Scientist: The target is pyridoxamine 5'-phosphate oxidase from Desulfurella: MNLKEFFENAKGTGILATADSSGNVDIALYAKPFVIDEKTIAFIMLNKLSYANIQSNPKAAYMFLQENYQGKRFYLKKIKEEKDQNKINEMLRHKYDDPEVLAQEKALVYFEVEKELPILVK

The starting design is a 70-residue minibinder: NEPLTREEMREIIKEQIKEANEEGKKSVEFGEIDSPFTKEELRQLALLAAKSAVLFAKGYSAEEVAEKLQ

A model of the two together, with the target as the first chain:
Amino acid sequence: MNLKEFFENAKGTGILATADSSGNVDIALYAKPFVIDEKTIAFIMLNKLSYANIQSNPKAAYMFLQENYQGKRFYLKKIKEEKDQNKINEMLRHKYDDPEVLAQEKALVYFEVEKELPILVK
Amino acid sequence: NEPLTREEMREIIKEQIKEANEEGKKSVEFGEIDSPFTKEELRQLALLAAKSAVLFAKGYSAEEVAEKLQ
Repeated sequence: MNLKEFFENAKGTGILATADSSGNVDIALYAKPFVIDEKTIAFIMLNKLSYANIQSNPKAAYMFLQENYQGKRFYLKKIKEEKDQNKINEMLRHKYDDPEVLAQEKALVYFEVEKELPILVK
Repeated sequence: NEPLTREEMREIIKEQIKEANEEGKKSVEFGEIDSPFTKEELRQLALLAAKSAVLFAKGYSAEEVAEKLQ
């Protein structure tokens, strides 16, 4: 199953873990990403710890948890970001049209998926 | 510079989950959160993700981290 098929109708809980170059960890809830192509996903990130961490350490782990352990674990590497608010808001209007969301300053951060793994089962 | 134990990560994660819920409030507004998992299950999986992030900070590749944690 490719990334688009996996995420398109998926329901679950997402957890993004990042760490700066010194190993200071941040864990945050992140809803499912935009699927850009067969190996690239993107997250809307606010100017918070997760975003700060990936500036010095571009690698991250994203856990998407579904029922019956059907979710996946993704190891990611940041490849670029988009900060043009108009461009980002055009993408959001295909999913969201809340004016308060559209007014917030945000970054669209693109990650290459370096590894897909099953959710770890004990 | 030792690997974190499971219990050390659980303590860190308690406060990170609270903080992440406040940060995640804005992230949730961009997407749907729907999980049948208990808070304890989420903590365990968050711990796995945190360990992965720490190993990345130490310079391990995705393949190396996957081998070390599974």

Where does it sit?

Colleague: Its second helix lies across target strands bearing Ala17, Ile27, Met63, Leu65 and Tyr75, and its third reaches the target's Lys115 and Leu117. Nothing here is measured: all structures and binding effects are computed predictions.

Scientist: Could p.Ser35Asp give the binder a tighter hold?

Colleague: No, the predicted hold is far looser. The binder's loop residue Ser35 only grazes target Thr13, and with aspartate no reliable pose emerges. A charge may be unwelcome beside this uncharged patch.

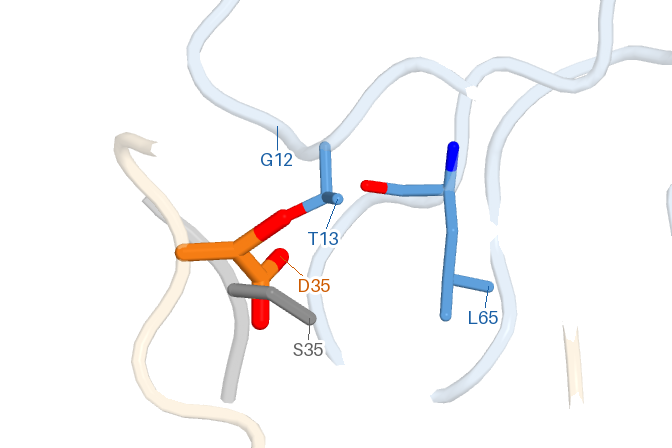
The p.Ser35Asp mutation near target Gly12, Thr13 and Leu65, with the old side chain gray, the new one orange and target residues blue. The close-ups each come from a single predicted structure, whose polar contacts are dashed; the text counts only contacts that most of the models share.

Scientist: Would you expect p.Lys26Pro to loosen the hold?

Colleague: No, it is predicted to tighten it greatly, and this becomes the running best. The binder's Lys26 has no lasting contact, and proline merely brushes target Val25. Next door, however, binder Ser27 gains backbone hydrogen bonds to target Val25 and Ile27 and packs against Asp26. Proline restricts the backbone, so it may set this loop up for strand pairing. That seems to outweigh the contacts binder Pro36 and Phe37 lose with target Gln66, Glu67 and Tyr69.

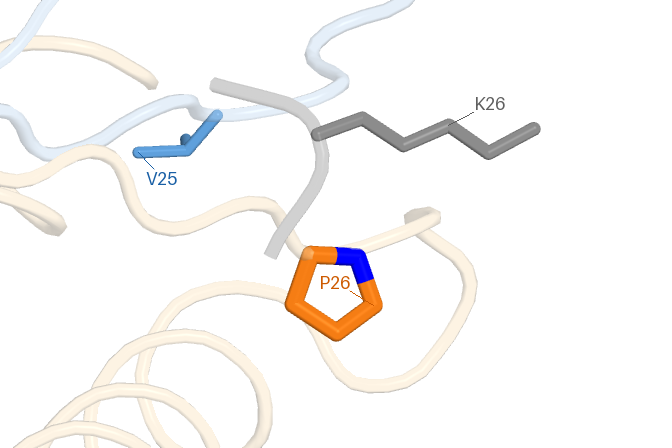
The p.Lys26Pro mutation beside target Val25, with the old binder laid onto the new pose.

Scientist: Does p.Glu29Asp improve binding?

Colleague: No, predicted binding is much worse. The binder's Glu29, in a strand, pairs its backbone with target Ile27 and Leu29 and hydrogen-bonds to Leu49 and Ser50, despite the like charge of nearby Asp26. Aspartate only skims target Leu29, and binder residues 25, 27 and 31 lose backbone bonds too. Being one carbon shorter, it probably cannot reach the same partners.

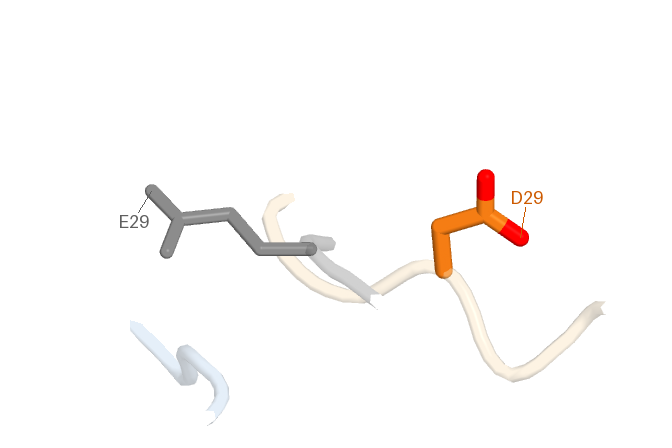
The p.Glu29Asp mutation, with the old binder laid onto the new pose and no target residue close enough to draw.

Scientist: Predict the consequence of p.Gln44Glu for target engagement.

Colleague: Probably much weaker engagement. Gln44, in the binder's second helix, rests against target Val121, while the glutamate version has no dependable pose. Their shapes are alike, so the cost may come from putting a charge against a hydrophobic residue.

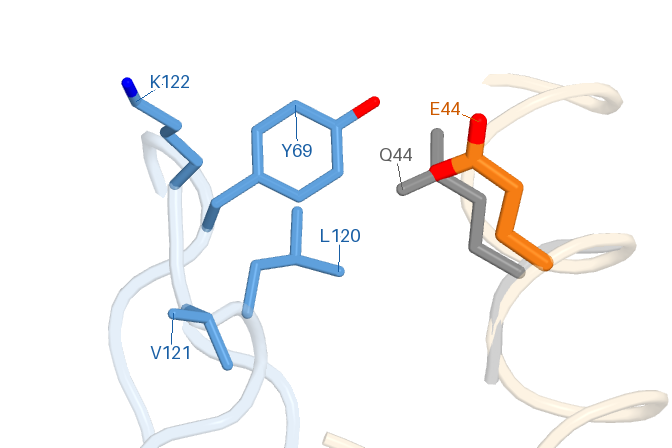
The p.Gln44Glu mutation near target Tyr69, Leu120, Val121 and Lys122.

Scientist: What does p.Ser35Met do to affinity?

Colleague: It raises predicted affinity, and joins Pro26 in the running best. Binder Ser35 at this point makes a backbone hydrogen bond to target Thr13. Methionine instead packs against target Gly12, Thr13, Leu65 and Gln66, although binder Ala62 loses touch with target Tyr75. A long, flexible, nonpolar side chain seems to cover a patch that serine leaves open and aspartate suits poorly.

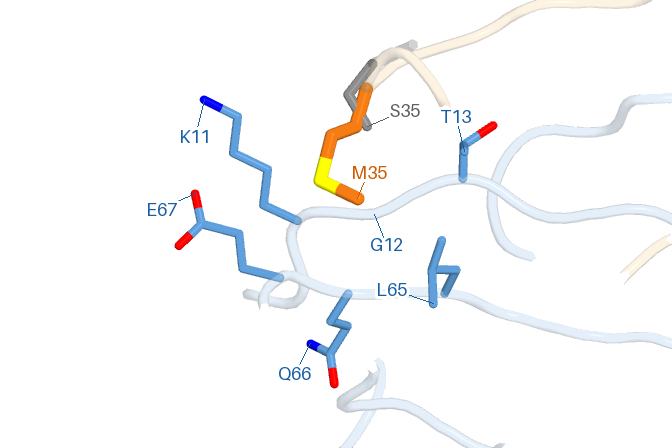
The p.Ser35Met mutation among target Lys11, Gly12, Thr13, Leu65, Gln66 and Glu67.

Scientist: Could p.Ala53His tighten the hold?

Colleague: No, the modelled hold is far looser. Ala53, in the binder's second helix, nestles against target Ala17, Thr18 and Val25. With histidine, no trustworthy pose is found. The likely reason is that a space suited to a methyl group cannot take a ring.

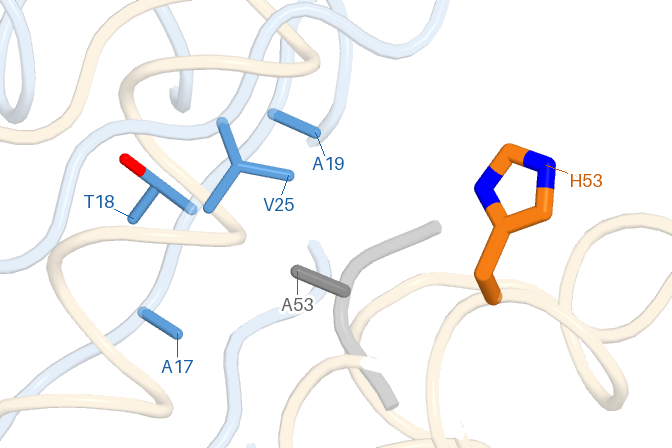
The p.Ala53His mutation laid onto the earlier pose, near target Ala17, Thr18, Ala19 and Val25.

Scientist: Would you expect p.Ala46Arg to loosen it?

Colleague: Yes, the prediction is a much looser hold. Ala46, in the same binder helix, lightly touches target Ile15 and Ile27, and the arginine version has no clear placement. Light contact need not mean spare room: arginine probably forces bulk and charge against those hydrophobic side chains.

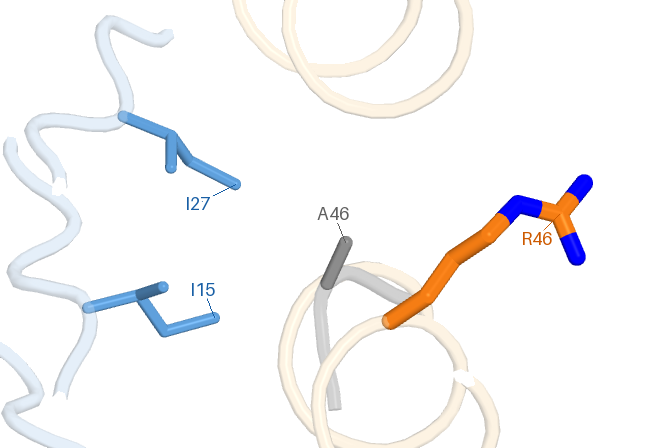
The p.Ala46Arg mutation laid onto the earlier pose, near target Ile15 and Ile27.

Scientist: Does p.Lys25Ser improve binding?

Colleague: No, it's predicted to be roughly neutral, so the running best keeps lysine. Either residue at this binder loop position makes a backbone hydrogen bond to target Asn24, which may be why the side chain matters little.

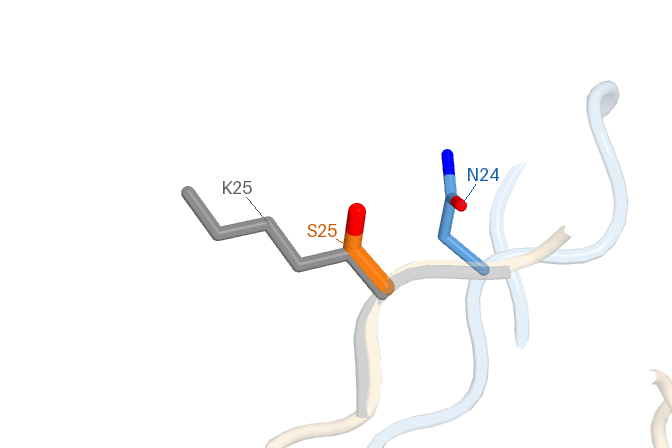
The p.Lys25Ser mutation beside target Asn24.

Scientist: What do you predict for engagement with p.Ile17Val?

Colleague: Probably little change, and it isn't carried forward. Ile17, in the binder's first helix, packs against target Val25 and Ile27. The smaller valine keeps only Val25, which suggests that the reach to Ile27 is dispensable here.

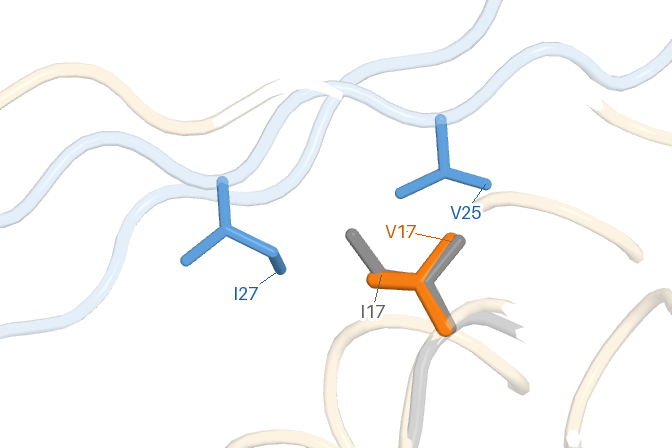
The p.Ile17Val mutation near target Val25 and Ile27.

Scientist: What does p.Asp34His do to affinity?

Colleague: It sharply reduces predicted affinity. The binder's loop residue Asp34 makes only glancing contact with target Gly12, Thr13 and Ala31, yet histidine leaves the pose unresolved. Those contacts don't explain the loss, though aspartate may help shape the loop.

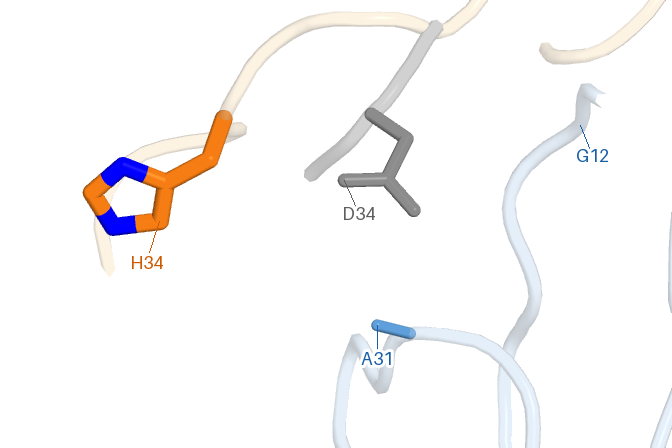
The p.Asp34His mutation laid onto the earlier pose, near target Gly12 and Ala31.

Scientist: Could p.Phe56Leu give a tighter hold in this round?

Colleague: No, the computed hold stays similar, and the running best keeps phenylalanine. Phe56, in the binder's second helix, lies against target Lys59, Ala60 and Tyr75. Leucine loses Tyr75, but binder Ala62 picks it up, while binder Glu32 and Met35 gain hydrogen bonds to target Tyr96 and Thr13, respectively. These shifts may compensate, so the ring seems optional.

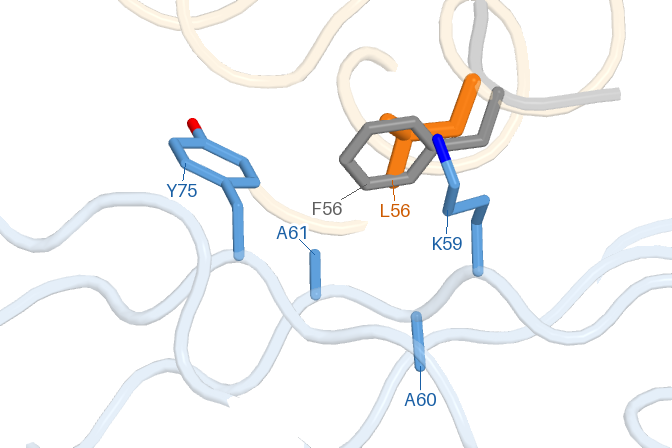
The p.Phe56Leu mutation near target Lys59, Ala60, Ala61 and Tyr75.

Scientist: Would you expect p.Ser27Asp to loosen the hold?

Colleague: Yes, it loosens greatly in the prediction. Ser27, in the binder's strand, hydrogen-bonds to target Asp26 and pairs its backbone with Val25 and Ile27. Aspartate keeps only the Ile27 pairing and sets a negative charge beside Asp26. A hydrogen bond has apparently been traded for repulsion.

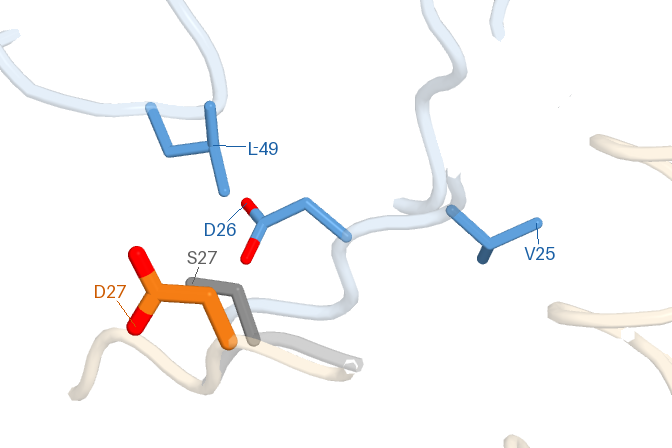
The p.Ser27Asp mutation near target Val25, Asp26 and Leu49.

Scientist: Does p.Ser61Ala improve binding?

Colleague: No, it makes modelled binding far worse. The binder's Ser61 scarcely touches target Lys59, yet alanine gives no convincing pose. That contact hardly accounts for it. Ser61 lies in the loop just before the binder's third helix, where a hydroxyl could cap the helix, but that is conjecture.

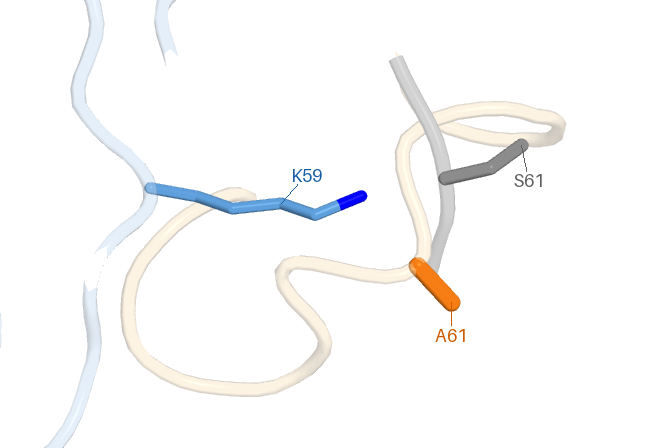
The p.Ser61Ala mutation laid onto the earlier pose, beside target Lys59.

Scientist: Predict how p.Phe56Lys affects engagement.

Colleague: Probably far weaker engagement. The binder's Phe56 covers target Lys59, Ala60 and Tyr75, whereas the lysine version finds no reliable pose. Since leucine is tolerated, the trouble is more likely lost hydrophobic character, or a positive charge near target Lys59, than the missing ring.

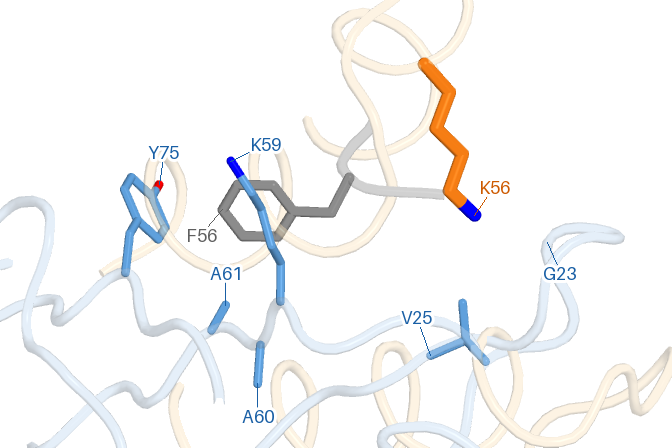
The p.Phe56Lys mutation laid onto the earlier pose, near target Gly23, Val25, Lys59, Ala60, Ala61 and Tyr75.

Scientist: And what does p.Glu29Ile do to affinity?

Colleague: Predicted affinity falls steeply. Binder Glu29's backbone pairing and its bonds to target Leu49 and Ser50 vanish, and isoleucine holds no persistent contact. Binder Ala62 gains target Tyr75, but binder Ala66 loses it, and binder Leu69 loses a backbone bond to target Arg73. Isoleucine generally suits strands and removes the like charge, yet fares badly, as aspartate does. The position seems to need both length and a polar tip.

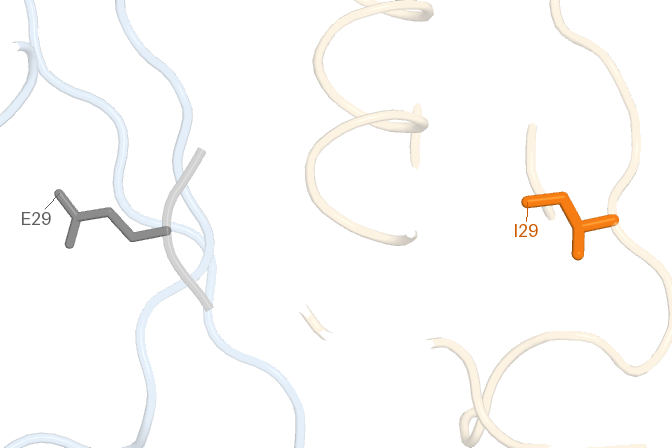
The p.Glu29Ile mutation, with the old binder laid onto the new pose and no target residue close enough to draw.

Scientist: Could p.Ser61Thr tighten the hold?

Colleague: No, the expected hold stays similar, so serine remains. At binder position 61, threonine just brushes target Lys59, as serine does. Both carry a hydroxyl that alanine lacks, which fits a role for that group within the binder.

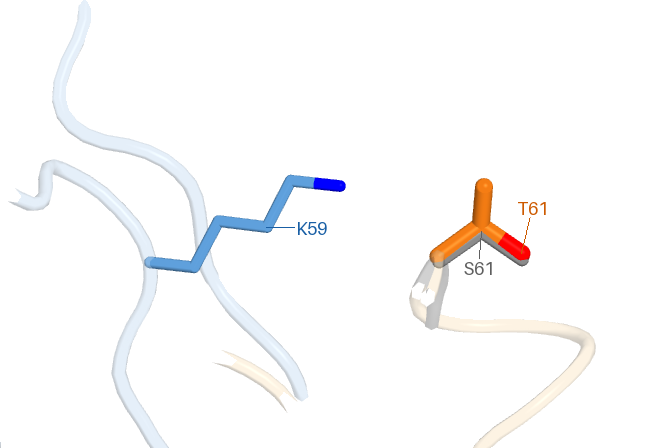
The p.Ser61Thr mutation beside target Lys59.

Scientist: Which design is best overall?

Colleague: The one carrying p.Lys26Pro and p.Ser35Met. It is predicted to bind far better than the start, with a confidently modelled interface. Its sequence is: NEPLTREEMREIIKEQIKEANEEGKPSVEFGEIDMPFTKEELRQLALLAAKSAVLFAKGYSAEEVAEKLQ

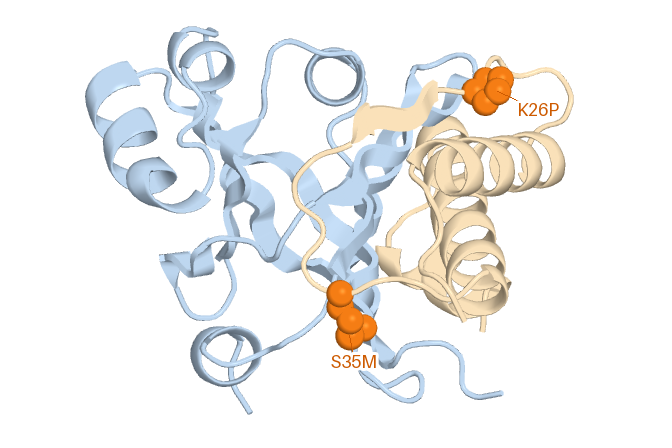
The whole final complex, with the target pale blue, the binder pale orange and the side chains that differ from the start as orange spheres.

Scientist: So what does this target want from a binder?

Colleague: The predictions favor a binder strand paired with the target's backbone from Val25 to Ala31, with proline just ahead of it at binder position 26. On that strand, they favor Ser27 for bonding to target Asp26, and the long, polar Glu29 for reaching target Leu49 and Ser50.

They also favor nonpolar packing, with binder Met35 over target Thr13 and Leu65, and phenylalanine or leucine at 56 beside target Lys59 and Ala60. The binder's second helix appears to need small residues at 46 and 53 and a neutral one at 44. Its loops do best keeping Asp34 and a hydroxyl at 61, while positions 17 and 25 allow some latitude. Binder Leu45 and Leu48 on target Met63, Ser52's hydrogen bond to target Tyr75 and Glu63's salt bridge to target Lys115 also contribute contacts, though no round tests them.

By these predictions, the things to avoid in the binder are negative charge at 27, 35 or 44, positive charge at 46 or 56, histidine at 34 or 53, and a shorter or nonpolar side chain at 29.